Editing a Minibinder Against an Actinomycetota Methyltransferase

Target methyltransferase: MNVLRDTHRALVPGGLLLDFHPISPPWPRVVARSGELGELRYQQFLDDLRATEGGMAETVRLGLFEPVASRTHEIAEHYDDPDDLLETWSNDEEEWMSVELERRLRSTAGPVDVVERLVFRLYRRLDVS

Starting binder, 70 residues: PSYRFYRFFFGDDLDDLDDLDFEELDDGIFYNPETGIVFVNLNSLGFSAEDFDIDEAEEIALEILENYLR

Co-folded model of the target and the binder:
């Protein structure tokens, strides 16, 4: 039993679920005052995205939730220091950072942004038995 | 970190959620860092489900992300 079934059970009638996550492609872009430095790419994210979308689609097919609305827009995550971006996006489990992008970041002074696309999907809890 | 999946549940009742370890971020706002689930009590925010649409949901979710989930 997945988290979505447990949550459906816990919500009262008329409760709402907002499924909120990034969507790629396009991949996140790293932008400095000098211009765009490159993209953050992680191929396995596509598997996670497919699993998330598949899970919600299954709840809809089972009559647990119904889609109400959907929206997409960009968000910028600001870093005063490129080293903070490097620390945040470099980890052992996910290989977002290419060697070339890392090199450009280490040569950059001043703030950088990561620009990413987000999707918001609103669902209504259905009373089913 | 960034680039995470979040699910925000908006409703009137907090006590029916599973025995997962929720952390209260603010009055009526609960977060489980292991699952990424946020539960928001609409009564604590002054909403009913009837008056709550994607505009409010998006605004609240982005505010919670910015202020508590960075």

The binder's first strand pairs with a target strand through backbone hydrogen bonds to target L16, L18 and F20. The loop before it sets binder Y3 and F5 against the target's helices and loops, while a binder helix lies across the target's sheet. Every structure and outcome here is a computed estimate that experiments would have to confirm. All edits are to the binder.

1. Q: Strand residue R7 contacts target L4 and L17 and forms a salt bridge with target D19, while loop residue D53 grazes target L122. What do R7L and D53L do? A: The pair is predicted to be harmful. L7 rests against target L17 and D19, and L53 adds nothing. Replacing a charged partner of an aspartate with a hydrocarbon may be costly, though neither edit is tested alone.

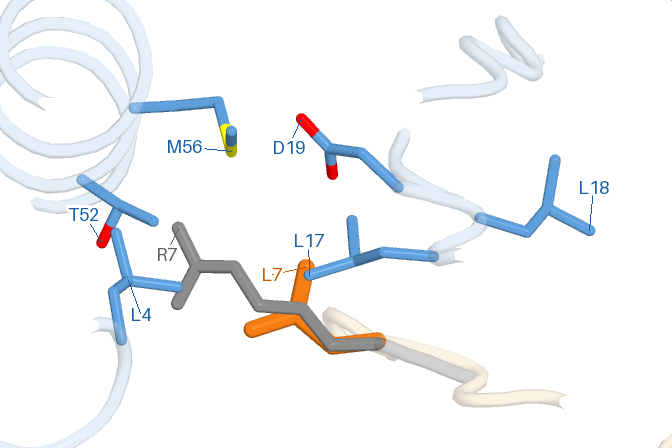
R7L beside target L4, L17 and D19, with the old side chain gray, the new one orange and target residues blue. These views use one predicted model apiece and draw its polar contacts as dashes; the text counts only contacts that most of the models share.

2. Q: P1 brushes target T88, and helix residue I54 sits against target A69, S70, R71 and L122. How do P1A and I54T fare? A: This design is inferior by the score. T54 keeps only target L122, and binder Y3 loses target P22, S24 and P28. Looser packing at either site could be responsible.

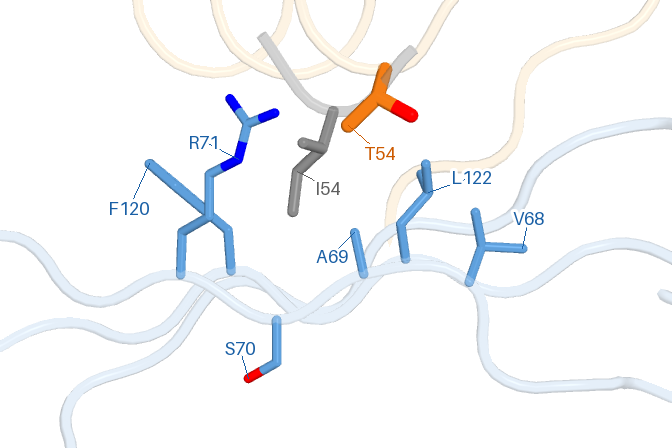
I54T with target A69, S70, R71 and L122.

3. Q: R7 pairs with target D19, and strand residue F9 covers target T7, L11 and L17. What follows from R7I and F9T? A: They are predicted to be deleterious. The binder shifts, I7 meets target T7 and L11, and T9 hardly reaches the target. Two shorter side chains may let the strand slip from its original seat.

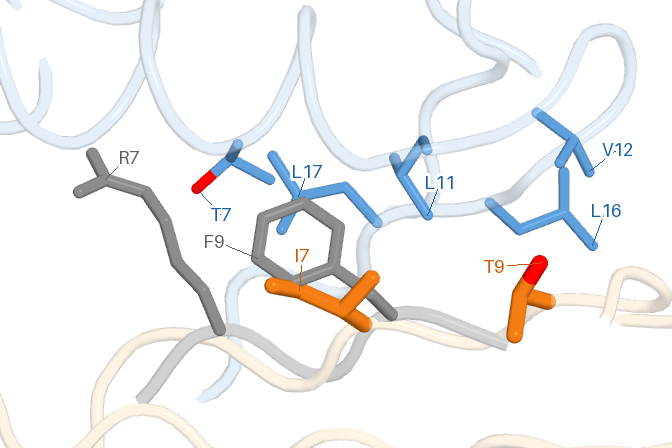
R7I and F9T near target T7, L11 and L17, with the old binder laid onto the new pose.

4. Q: Loop residue F5 nestles among target H21, F45, D48, L49 and T52, while D12 skims target V12. What about F5P with D12V? A: The combination is predicted to be harmful. The new valine reaches target V12, but P5 retains only target H21 and T52. Proline is probably too small to replace the aromatic ring in this pocket.

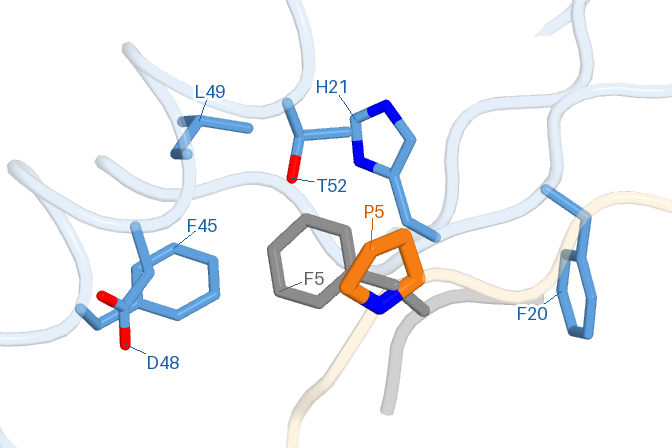
F5P among target H21, F45, D48, L49 and T52.

5. Q: Loop residue R4 lightly touches target F20, H21 and P22, and binder D16 has no stable contact. Do R4Q and D16N matter? A: They are predicted to be neutral, and the starting binder remains the best design so far. Q4 is equally peripheral, and N16 meets target A10. Neither original charge appears essential.

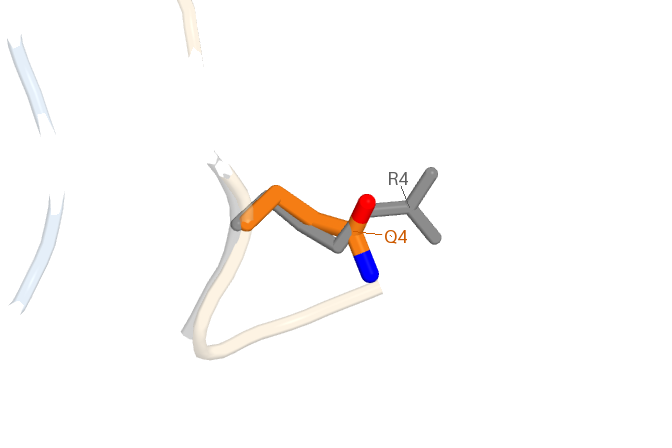
R4Q, with no target residue close enough to be drawn.

6. Q: Loop residues D12 and D13 both touch target V12, the former only faintly. What comes of D12N and D13E? A: The design is inferior by the score. N12 has no lasting contact, E13 stays against target V12, and binder R7 loses target L17. These small changes do not clearly explain the result.

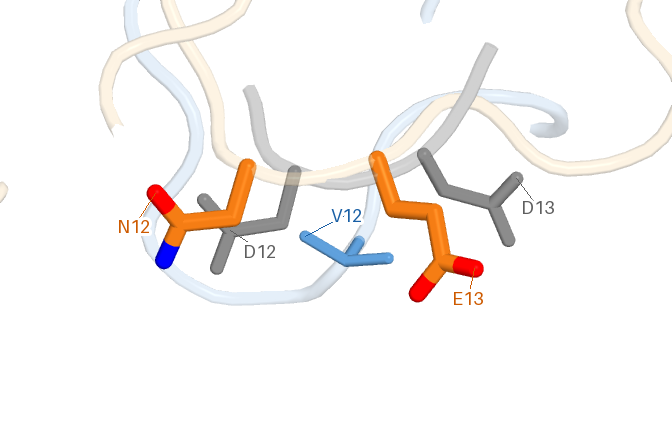
D12N and D13E near target V12.

7. Q: F5 fills the pocket by target H21 and L49, and R7 offsets the charge of target D19. How do F5Y and R7E work together? A: They are predicted to be neutral and are not kept. E7 puts a like charge near target D19, but Y5 hydrogen-bonds to that aspartate and retains target H21, L49 and T52. The new bond may compensate for the missing salt bridge.

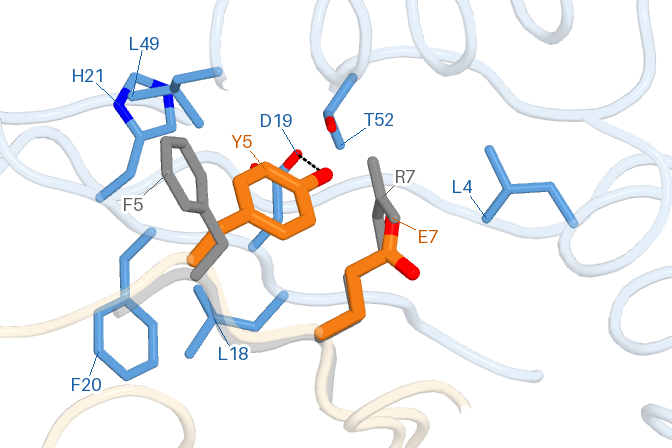
F5Y and R7E around target D19, H21, L49 and T52.

8. Q: R7 pairs with target D19, and F39, on the fourth strand, leans on target L11. What happens with R7D and F39L? A: The edits are predicted to be deleterious. The binder docks differently, with D7 off the target and L39 against target D19. Charge repulsion without a compensating hydrogen bond could contribute, as could losing the ring at position 39.

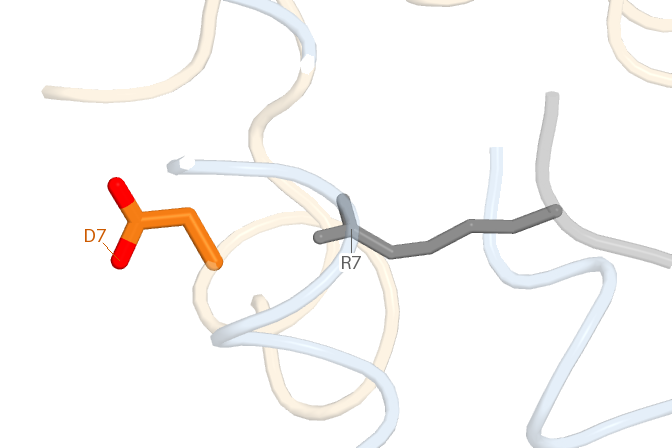
R7D, with the old binder laid onto the new pose and no target residue close enough to be drawn.

9. Q: I37, on the fourth strand, touches target V3, and helix residue L65 touches target F20. What is the effect of I37A and L65G? A: This design is far inferior by the score. Neither replacement holds a contact, and binder F52 loses target L16. Two hydrophobic supports disappear at once, and glycine may also destabilize the helix.

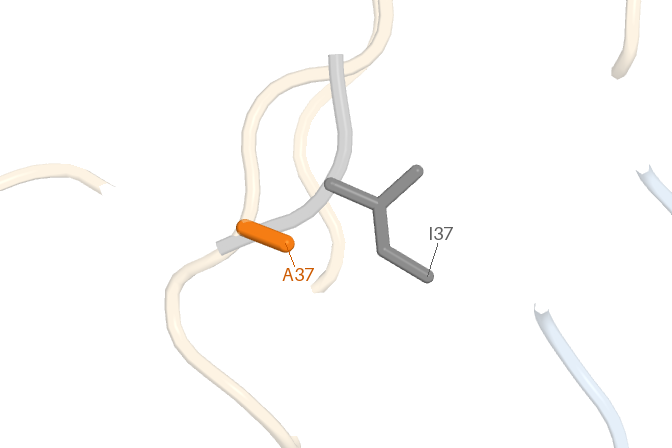
I37A, with the old binder laid onto the new pose and no target residue close enough to be drawn.

10. Q: I54 lies against target A69, S70, R71 and L122, while E58 makes a salt bridge to target R71 and a hydrogen bond to target H73. Where do I54A and E58K lead? A: They are predicted to be harmless but bring no gain, so they are dropped. Both polar bonds vanish and A54 makes only glancing contact, while K58 touches target F120. The binder shifts and its A61 reaches target F20, so repacking may offset the losses.

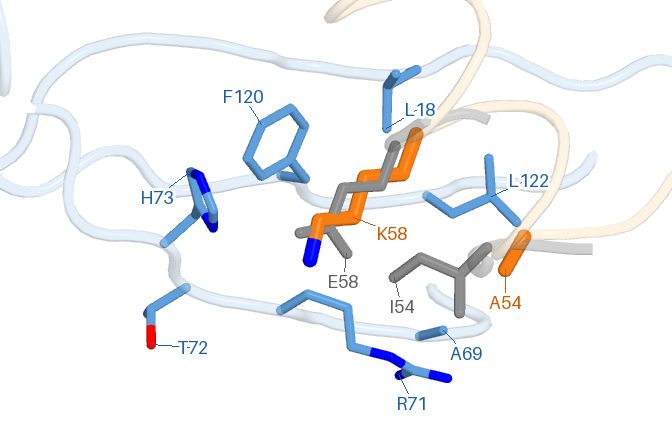
I54A and E58K with target A69, R71, H73, F120 and L122.

11. Q: F8 and F10 hydrogen-bond to the target's backbone, with their rings on target F20 and L18, respectively. How do F8V and F10V compare? A: They are predicted to be harmful. The backbone bonds survive and V8 touches target L18 and F20, but V10 loses its side-chain contact. Valine suits a strand, yet probably covers this hydrophobic surface less well.

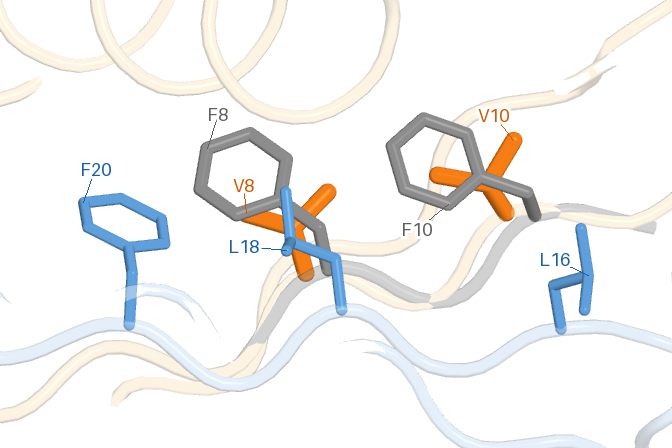
F8V and F10V with target L16, L18 and F20.

12. Q: Strand residue G11 has no persistent contact, and L65 rests on target F20. What do G11Q and L65Y bring? A: The pair is predicted to be beneficial, and both edits enter the best design so far. Q11 lies against target L11 and V12 and hydrogen-bonds to the latter's backbone. Y65 keeps target F20, and binder R70 reaches target E77. Extending the strand's contacts and adding an aromatic partner may each help.

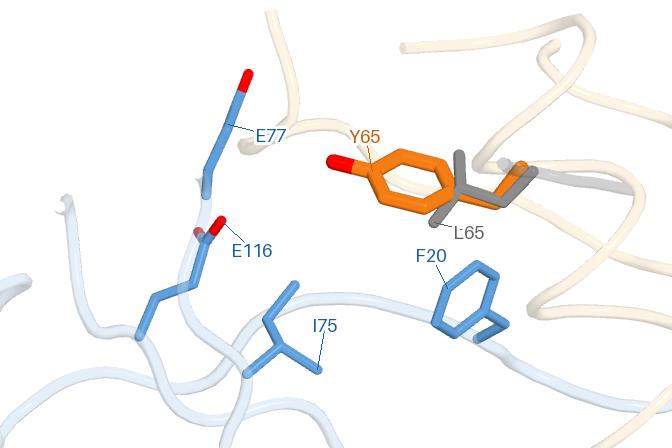
L65Y with target F20, I75, E77 and E116.

13. Q: F9 spans target T7, L11 and L17, and loop residue A49 just reaches target L16. What results from F9A and A49I? A: This design is superior by the score and becomes the best design so far, carrying all four accepted edits. A9 touches only target L11, while I49 settles against target L16. Binder Q11 gains a hydrogen bond to target A10's backbone, and binder T35 and I37 regain target V3. Removing the ring may allow a closer fit, though the isoleucine could equally account for the gain.

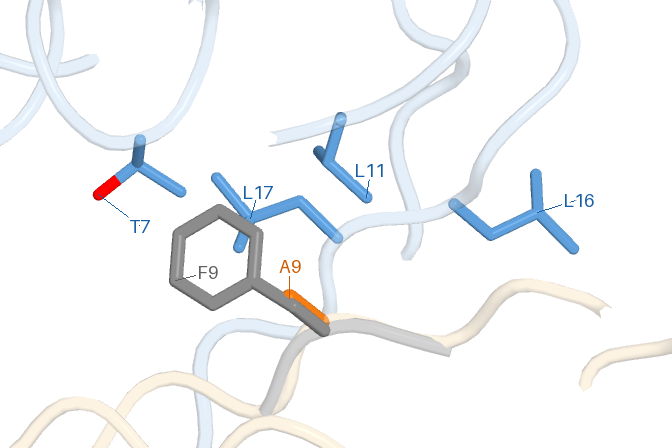
F9A with target T7, L11, L16 and L17.

14. Q: F10 now covers target L16 and L18, and helix residue L62 contacts target F20 and F120. How do F10V and L62F perform? A: They are predicted to be deleterious. F62 adds target L118, but V10 loses target L18 and binder Y3 loses target S24 and P28. Both designs containing F10V fall behind, which suggests that the ring matters without proving it.

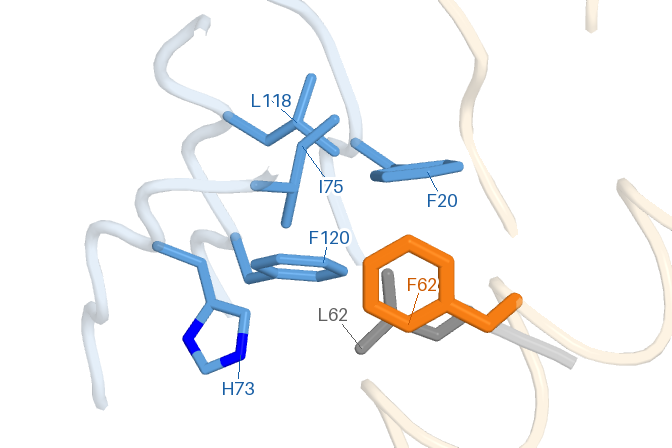
L62F with target F20, L118 and F120.

15. Q: F5 occupies the pocket lined by target H21, F45, D48, L49 and T52, and I37 contacts target V3. What do F5L and I37V change? A: The design is inferior by the score. L5 keeps only target H21 and T52, as proline did, and V37 merely grazes target V3 and T7. Hydrophobic character alone seems insufficient when the side chains are smaller.

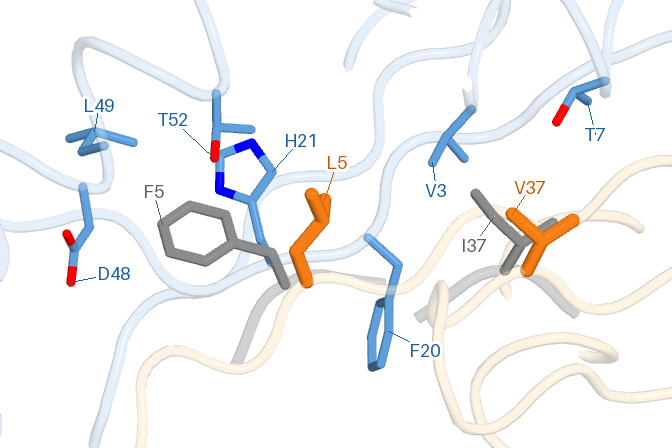
F5L and I37V with target V3, T7, H21, L49 and T52.

16. Q: Q11 touches target L11 and hydrogen-bonds to the backbone of target A10 and V12, while helix residue A57 faces target L18. What about Q11N with A57M? A: The edits are predicted to be harmful. N11 preserves both bonds, and M57 trades target L18 for L16 and L122. Methionine may crowd the helix against the sheet, but the contacts do not settle the cause.

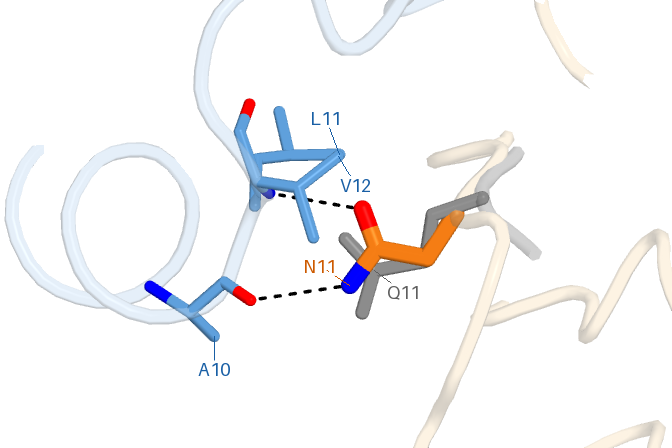
Q11N with target A10, L11 and V12.

17. Q: F5 sits by target H21, F45, D48, L49 and T52, and A9 touches target L11. How do F5Y and A9Y turn out? A: They are predicted to be strongly deleterious. Y5 hydrogen-bonds to target D19 but loses target F45 and D48, Y9 spans target T7, L11 and L17, and binder Y3 loses target S24 and P28. Since F5Y was tolerated alongside R7E, bulk at position 9 is a plausible culprit, although the backgrounds differ.

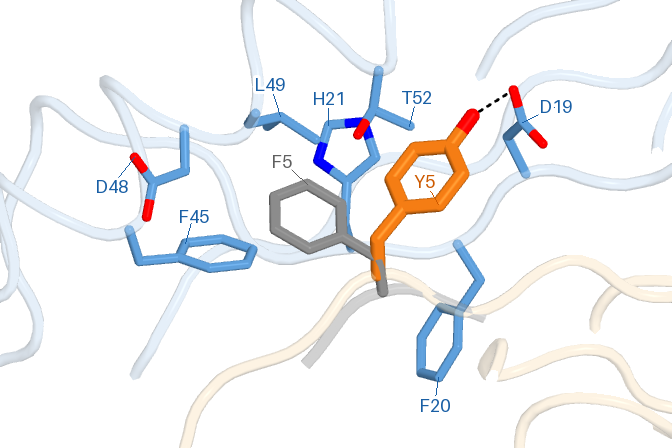
F5Y with target D19, H21, F45, L49 and T52.

The overall best is design 13, which carries F9A, G11Q, A49I and L65Y. It is far superior to the start by the score, and its interface is predicted with confidence. In this model, binder Y65 also hydrogen-bonds to target E77, and binder R4 and R70 form salt bridges with target E94 and E77, respectively.

Final binder: PSYRFYRFAFQDDLDDLDDLDFEELDDGIFYNPETGIVFVNLNSLGFSIEDFDIDEAEEIALEIYENYLR

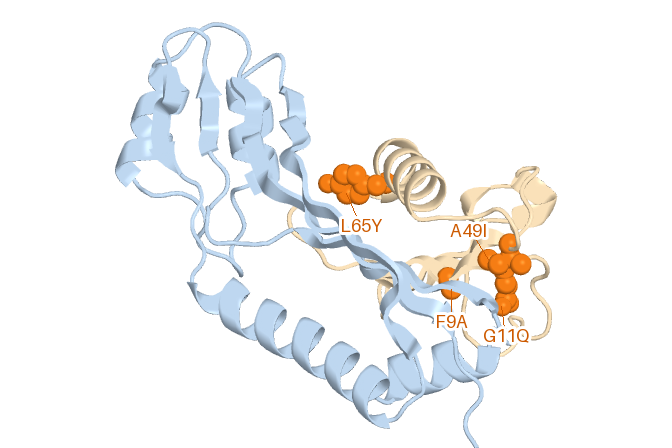
The whole final complex, with the target pale blue, the binder pale orange and side chains that differ from the start as orange spheres.

What does this target want from a binder? The predictions favor a strand whose positions 6, 8 and 10 pair with target F20, L18 and L16, with aromatic side chains covering that surface. They favor alanine at 9 together with isoleucine at 49, and glutamine at 11, reaching the target's backbone, together with tyrosine at 65. Because edits came in pairs, individual credit remains uncertain.

In the binder's opening loop, phenylalanine at 5 fills the pocket by target F45 and L49. Y3, never edited, sits among target P22, P28, W89 and W96. Target D19 appears to want a polar partner, preferably binder R7. Binder I37 and F39 supply hydrophobic contact to target V3 and L11, while A57 and L62 fit the helix against the sheet. Binder I54 and E58 contact the region around target R71 but appear replaceable as a pair.

The predictions argue against shrinking positions 5, 8, 10, 37 or 65, placing an aliphatic residue or aspartate at 7, or adding bulk at 9, 57 or 62 of the final binder.